# A nanobody interface on a Pseudomonas DUF551 protein

The surface covered by the nanobody (VHH) consisted mostly of loops of the target, a DUF551 domain-containing protein from Pseudomonas. It included a leucine-rich stretch near the N-terminus, a later loop bearing an aspartate, and parts of nearby strands. All structures and binding outcomes described here were computed, and none was measured.

Target sequence: MSGWIDCLKLMPEVNLNAPKYAQRVRVIAGNSRYVGELEYGTNAYAGRADLHWQQSNGRESVWTPTHWQPLPECPR

Starting nanobody sequence: EVQLVESGGGQVETGGSLRLSCQASGSLDEIPNMAWFRQRPGKEREFVATIRIIDGKTTYGSSVKGRFTISRDNAKSTVYLQMNSLKPEDTAVYYCYAQRPWGNSWGQGTQVTVSS

Modelled complex:
């Protein structure tokens, strides 16, 4: 119905074999208060090997998603 | 908060095998992914293997694929890493890792030493 994926069931898939500066995926994230685009993955520029939610500028997200969905395809 | 306890590390000769265990303090059913990372001497922590709990899908680091196997026993809240055909470059501290939406949990690590 909603197209939302529950983070407790599945997290966004990140290719951890990619080059260390490219281990992120951009998604639509949401919780009960916020919806927005976030990136999920590592951040080698910040020395972070753990997977975490980030803003597009690489700063850690100030809110925690409970759900996510893939970005829509670009319009034709 | 999930607590993770690794065990099974030790010293083994080149070509040998070890099995690591990681026991989680709660049910694995509430942890989307469990994983193993390692930190080799003088290097940053690196990805070794993951298992997706909902369906058991596994993913491996390119340097260990074909030699290492991640598995789980949900009844024991335990994840394993079977390491075969060990090489000196596999010498590292191995860390269990639980991926959760609000944050991650790391074990304390277990040392694996592979001698020539």
């Amino acid at each position: 119905m909603s197209g939302w994926i529950d983070c407790l069931k599945l997290m966004p898939e990140v290719n951890l074999n990619a080059p260390k500066y490219a281990q992120r995926v951009r998604v639509i994230a949401g919780n009960s208060r916020y919806v927005g685009e976030l990136e999920y993955g590592t951040n080698a520029y910040a020395g972070r090997a753990d997977l975490h939610w980030q803003q597009s500028n690489g700063r850690e997200s100030v809110w925690t998603p409970t759900h996510w969905q893939p970005l829509p395809e670009c319009p034709r | 908060e999930v607590q993770l306890v690794e065990s099974g590390g030790g010293q083994v000769e080149t070509g040998g095998s070890l099995r690591l265990s990681c026991q989680a303090s709660g049910s694995l059913d509430e942890i989307p992914n469990m994983a193993w990372f390692r930190q080799r001497p003088g290097k940053e922590r690196e990805f070794v293997a993951t298992i997706r709990i909902i369906d058991g899908k596994t993913t491996y680091g390119s340097s260990v694929k074909g030699r290492f196997t991640i598995s789980r026993d949900n009844a024991k809240s335990t994840v394993y890493l079977q390491m075969n055909s060990l090489k000196p470059e596999d010498t590292a501290v191995y860390y269990c890792y639980a991926q959760r939406p609000w944050g991650n949990s790391w074990g304390q690590g277990t040392q694996v030493t592979v001698s020539s």

Residues are numbered sequentially along each chain, without an antibody numbering scheme. All substitutions were in the binder, and each mutant was compared with the working design, the best one up to that point.

## Contacts with the acidic residues and the leucine-rich loop

In K57->S/Y97->R, the substitutions replaced a CDR2 lysine that formed a salt bridge with target E13 and a CDR3 tyrosine that packed against target D50 and hydrogen-bonded to the L51 backbone. In the prediction, this mutant looked like a large step backward. It could not be placed confidently on the target. Serine cannot keep the salt bridge and arginine lacks the ring, so either change could have been responsible.

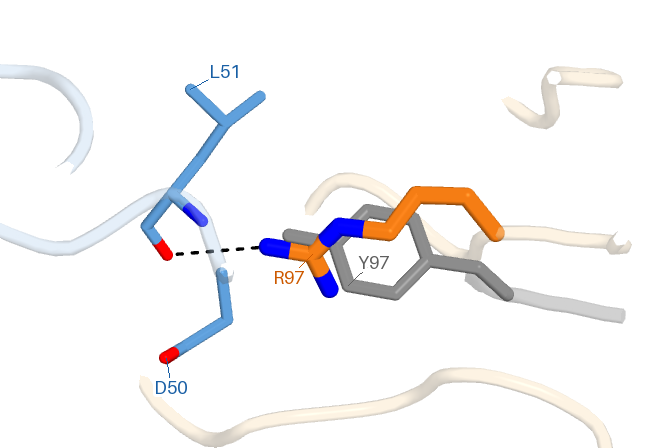
Y97->R is shown beside target D50 and L51, with the old side chain gray, the new one orange and target residues blue. In every panel, a dashed line is a polar contact in that particular model; the description keeps to bonds found in a majority of the models.

P101->V replaced a CDR3 proline that rested on target C7, L8 and M11. The substitution weakened predicted binding. Valine kept C7 and L8 but lost M11, and binder W102 came away from L8. In this setting, the proline may have held the loop in a shape that covered more of the hydrophobic patch.

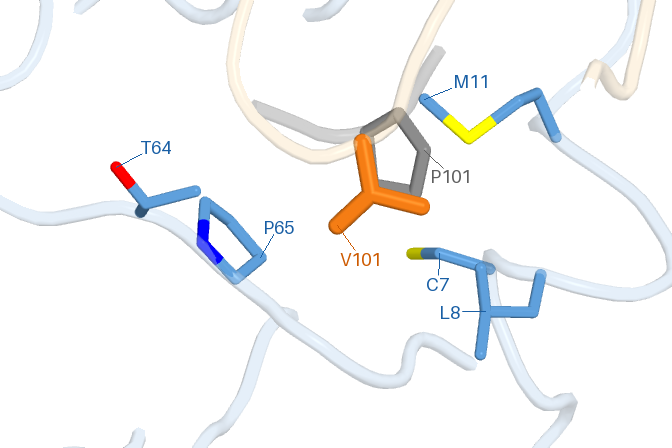
P101->V is shown with target C7, L8, M11, T64 and P65.

N33->D altered a CDR1 asparagine that only grazed target M11. The computed verdict on binding was much worse, and no reliable pose emerged. So faint a contact does not explain this, although a negative charge may be costly to bury beside methionine.

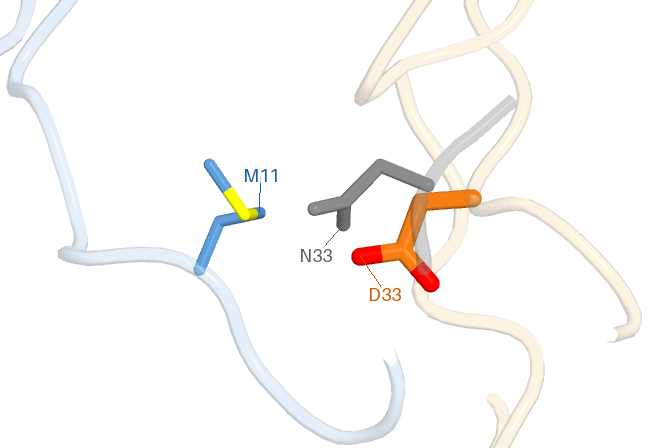
N33->D is shown near target M11, with the mutant overlaid on the earlier design's pose.

## CDR3 at D50 and L51, with partners in other loops

Y97->H/N104->I changed the tyrosine on target D50 together with a CDR3 asparagine that hydrogen-bonded to D50 and the L51 backbone. The pair made predicted binding far weaker, leaving the binder's position uncertain. Isoleucine has no side-chain hydrogen-bonding groups and histidine offers a smaller ring, so both may have served this polar site poorly.

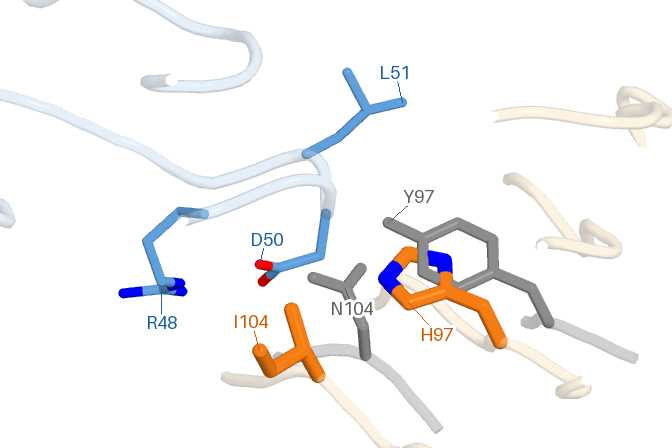
Y97->H/N104->I is shown with target R48, D50 and L51.

R52->V/Y97->P replaced a CDR2 arginine lying against target L10, along with the tyrosine at D50 and L51. The modelled mutant looked like a major setback and had no dependable pose. Valine has much less reach than arginine, while proline removes the aromatic ring and could distort the strand leading into CDR3.

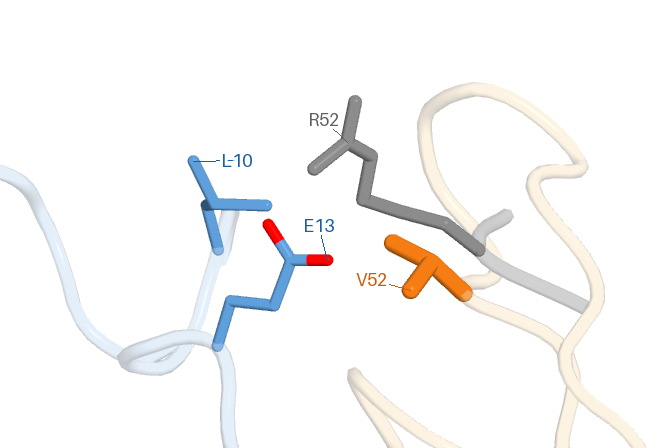
R52->V is shown with target L10 and E13.

Y97->R/N104->R put arginine in place of both residues that hydrogen-bonded to the target's D50–L51 segment. This sharply weakened predicted binding, and the model did not settle on a complex. Positive charge alone was apparently insufficient near D50. The long side chains may have crowded each other or been repelled by target R48.

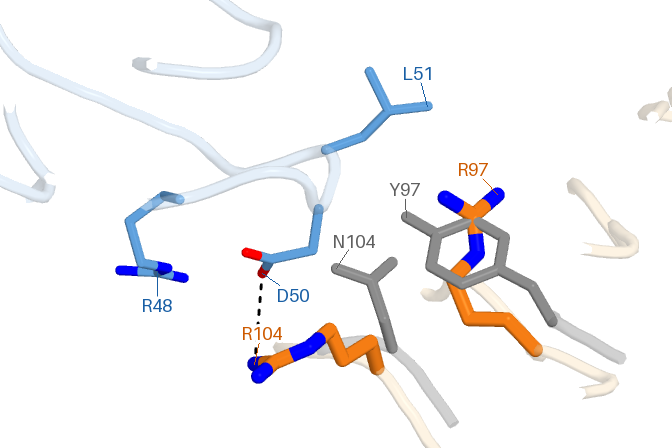
Y97->R/N104->R is shown with target R48, D50 and L51.

Y97->H/N104->H placed histidines at the same positions facing target D50 and L51. Computed binding worsened, though less severely than with H97 and I104, and the pose was again uncertain. That difference suggests that position 104 tolerated a hydrogen-bonding side chain better than a purely hydrophobic one.

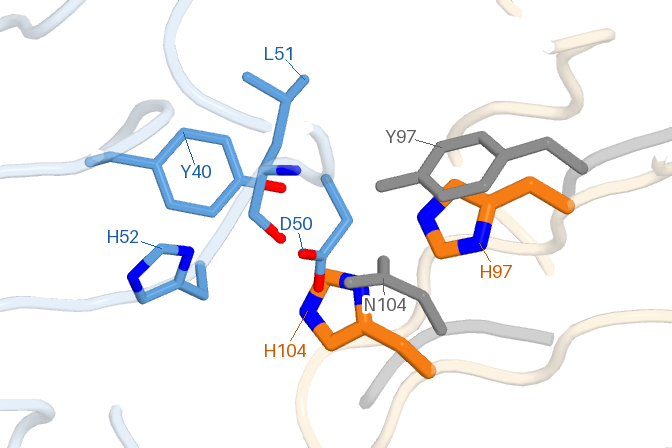
Y97->H/N104->H is shown with target Y40, D50, L51 and H52.

P32->D/Y97->W exchanged a CDR1 proline packed against target L8 and M11, and enlarged the ring facing D50. The combination made expected binding much weaker, with no trustworthy placement. Aspartate is a poor chemical match for leucine and methionine, but this mutant alone could not separate its effect from that of the tryptophan.

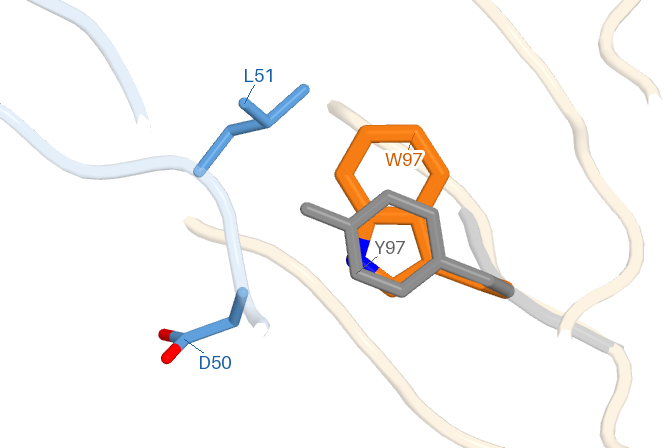
Y97->W is shown with target D50 and L51, with the mutant overlaid on the earlier design's pose.

I53->K/Y97->W combined the same change opposite target D50 and L51 with replacement of a CDR2 isoleucine that had no consistent target contact. This mutant looked like an improvement in the prediction and became the working design. K53 hydrogen-bonded to the backbone of target L8, while W97 hydrogen-bonded to D50 and packed against D50 and L51. Binder F37 also reached D50, although P101 lost target M11.

Tryptophan's broad ring and NH donor plausibly suited this site, but the gain could not be assigned to either substitution alone. Its fit here pointed to D32 as the likelier problem in the preceding mutant.

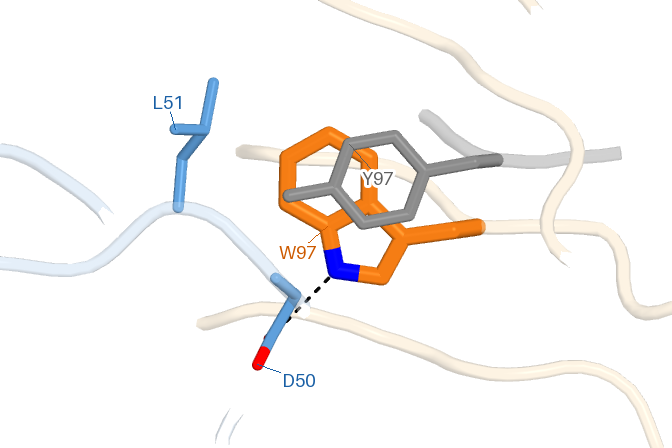
Y97->W is shown against target D50 and L51.

## The loops facing C7 to E13

Q99->S/P101->V changed two CDR3 residues. In the working design, Q99 packed against target M11 and Y40, and P101 against L8. The pair improved predicted binding and was carried forward. S99 only brushed M11 and Y40, but V101 contacted C7, L8 and T66. Binder W102 also gained target T66, while binder I54 lost K9.

Because P101->V had been unfavorable alone, its effect evidently depended on context. The smaller serine may have let the loop shift toward T66, or the earlier K53 and W97 substitutions may have changed its seating.

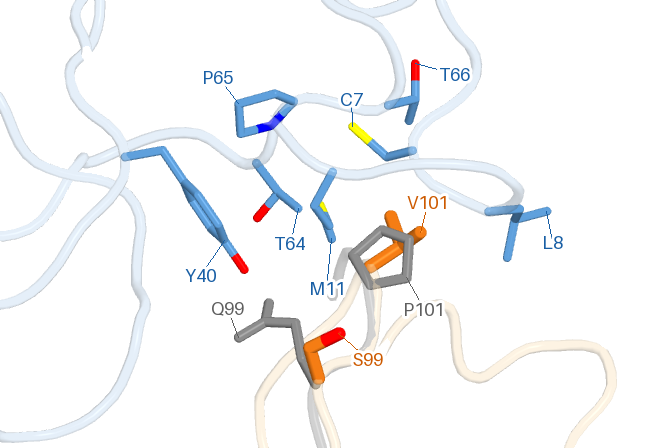
Q99->S/P101->V is shown with target C7, L8, M11, Y40 and T66 among the surrounding residues.

R52->L/N104->G replaced the arginine, which now both packed on target L10 and formed a salt bridge with E13, and the asparagine bonded to D50 and L51. The predicted verdict was a steep decline in binding, without a credible pose. Leucine cannot pair with a carboxylate and glycine has no side chain, so polar anchors were probably lost in both regions.

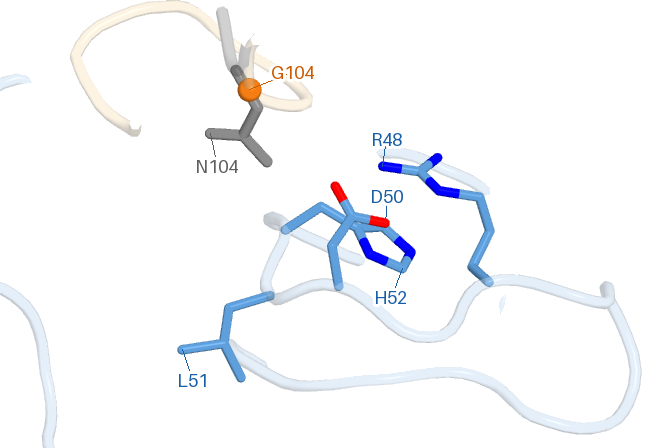
N104->G is shown with target R48, D50, L51 and H52, with the mutant overlaid on the earlier design's pose.

M34->L altered a CDR1 residue with no steady target contact. It made essentially no difference to modelled binding and was not retained. L34 also stayed clear of the target, though binder I54 regained target K9. A conservative hydrophobic exchange outside the contact surface was apparently tolerated.

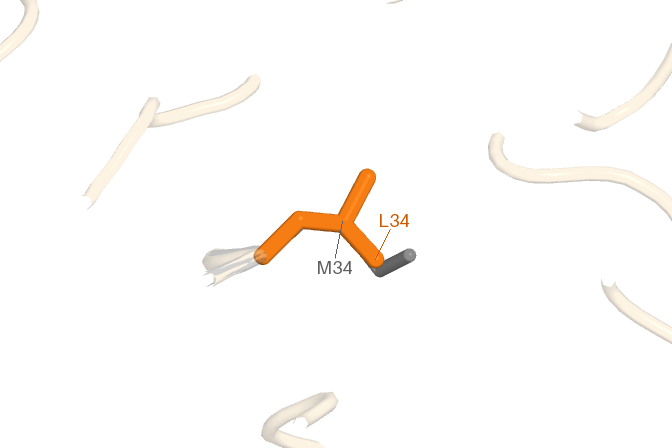
M34->L is shown with no target residue close enough to be drawn.

N33->H/I54->V changed the asparagine that grazed target M11 and a CDR2 isoleucine packed against L10. The mutant looked like a step backward for predicted binding. H33 packed on M11, but V54 made only faint contact with K9 and L10. Shortening residue 54 may have cost more than the histidine added, although neither was tested alone.

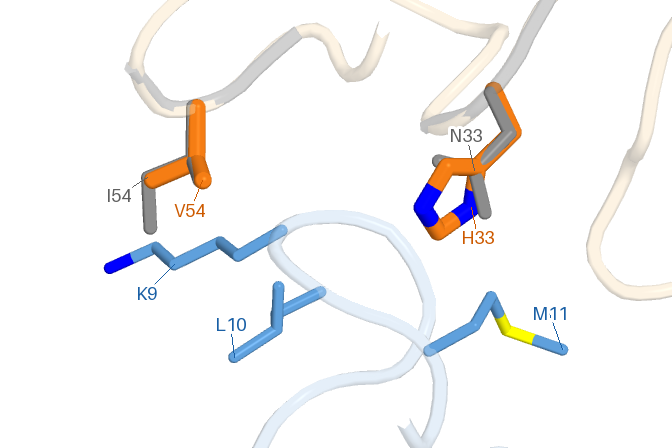
N33->H/I54->V is shown with target K9, L10 and M11.

R52->G/R100->L removed the side chain engaging target L10 and E13 and replaced a CDR3 arginine that scarcely reached M11. Together they greatly weakened computed binding, and the arrangement of the complex became uncertain. Loss of R52 was the more obvious explanation, consistent with the valine and leucine mutants, but each of those also carried a second substitution.

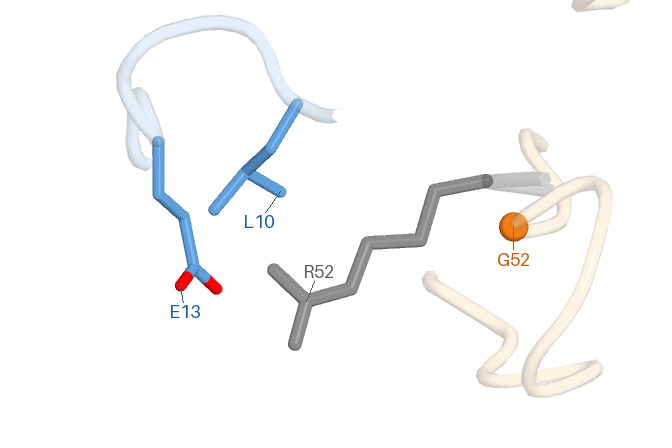
R52->G is shown with target L10 and E13, with the mutant overlaid on the earlier design's pose.

I31->F enlarged a CDR1 residue that had no persistent contact with the target. Predicted binding was judged improved, and the mutant became the working design. F31 made no steady target contact either, but its neighbor P32 gained packing against target L8. The benefit was probably indirect, with the aromatic ring helping to position CDR1.

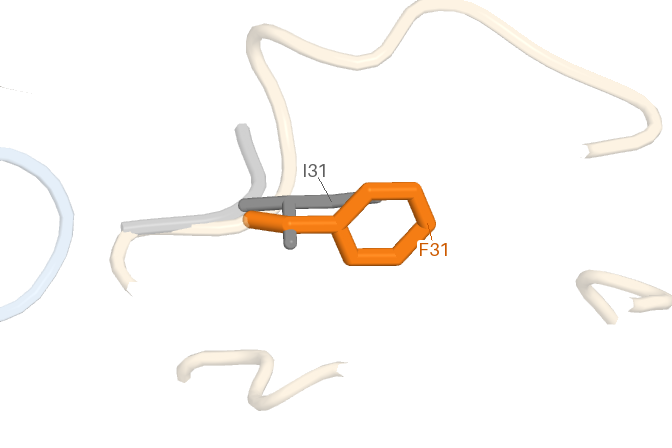
I31->F is shown with no target residue near enough to appear.

## The hydrophobic patch and the carboxylates

P32->R/W97->G replaced the proline on target L8 and M11 and the tryptophan on D50 and L51. These substitutions made predicted binding far weaker, and no pose could be assigned with confidence. Like aspartate earlier, arginine brought charge to a nonpolar patch, while glycine removed both the ring and its hydrogen bond. Either could account for the loss.

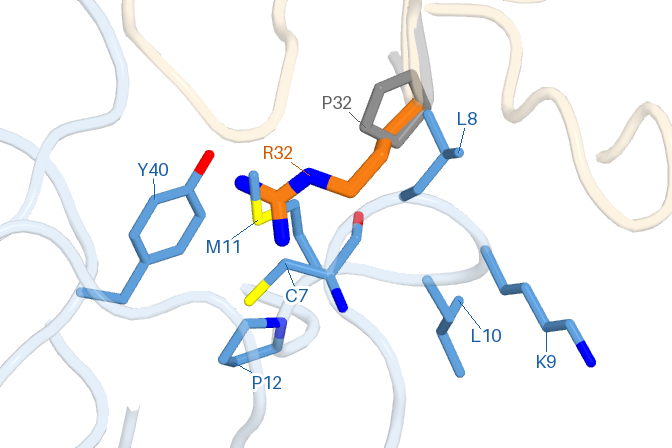
P32->R is shown with target C7 through P12 and Y40, with the mutant overlaid on the earlier design's pose.

I54->W/W97->L changed the isoleucine packed against target K9 and L10 and the tryptophan that engaged D50 and L51. In the model this looked like a severe regression, with no well-defined complex. Tryptophan may have been too bulky at position 54, and leucine at 97 could supply neither a flat face nor a donor for D50.

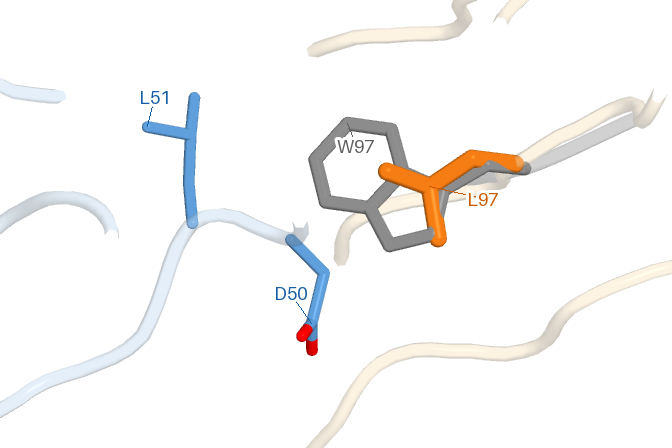
W97->L is shown with target D50 and L51.

D29->S/K57->Y replaced a CDR1 aspartate that lightly touched target L8 and the lysine paired with E13. The pair weakened expected binding by a wide margin and left the pose unresolved. As with serine at position 57, loss of the salt bridge was a plausible cause, though a contribution from S29 could not be excluded.

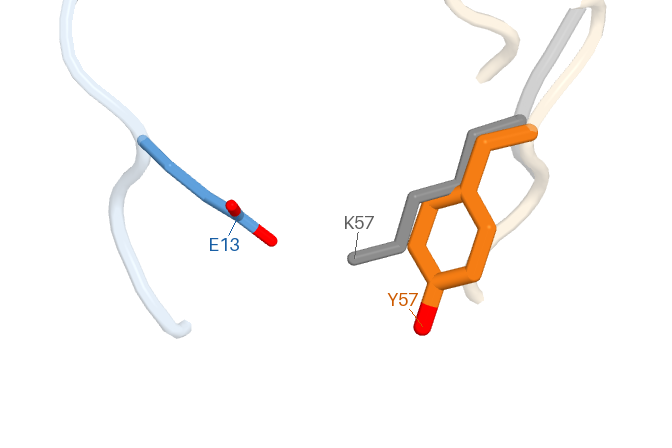
K57->Y is shown near target E13, with the mutant overlaid on the earlier design's pose.

## The resulting complex

The best design overall carried I31->F/I53->K/Y97->W/Q99->S/P101->V. It was predicted to bind far better than the starting nanobody, and its interface was modelled with confidence.

Final nanobody sequence: EVQLVESGGGQVETGGSLRLSCQASGSLDEFPNMAWFRQRPGKEREFVATIRKIDGKTTYGSSVKGRFTISRDNAKSTVYLQMNSLKPEDTAVYYCWASRVWGNSWGQGTQVTVSS

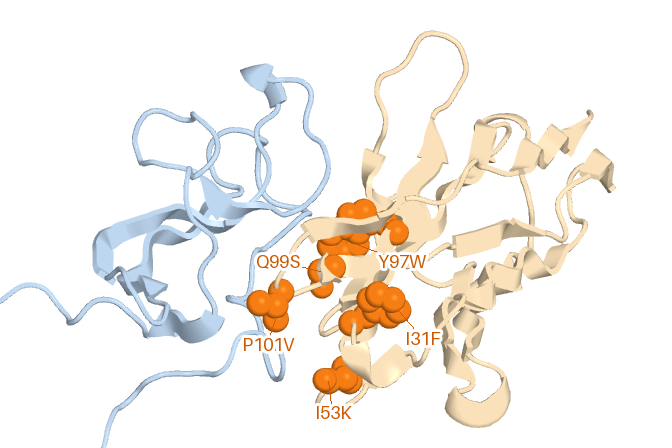
The whole final complex is shown with the target pale blue, the binder pale orange and the side chains that differ from the start as orange spheres.

## What this target wants from a binder

At target D50 and L51, the predictions favored a large aromatic hydrogen-bond donor at binder position 97 and a compact polar asparagine at 104, flanked by F37 and W106. At target E13, they favored keeping the long, positively charged R52 and K57, with R52 also lying against L10.

Along target C7 to M11, the preferred binder residues were compact and nonpolar: P32, I54 and V101. Valine was favored only in the design that also had S99, K53 and W97, where V101 and W102 reached target T66. K53 added a hydrogen bond to the L8 backbone, and F31 appeared to help indirectly. Binder F47 on target L16, and the backbone hydrogen bonds from binder Y60 and S62 to target N17, were present in both starting and final designs but were never tested.

The predictions argued against charge at binder positions 32 and 33, smaller or much bulkier residues at 54, loss of the positive charges facing E13, and loss of the large ring or the asparagine facing D50. Apart from N33->D, these cautions came from paired substitutions, so they apply more firmly to the combinations than to any single residue.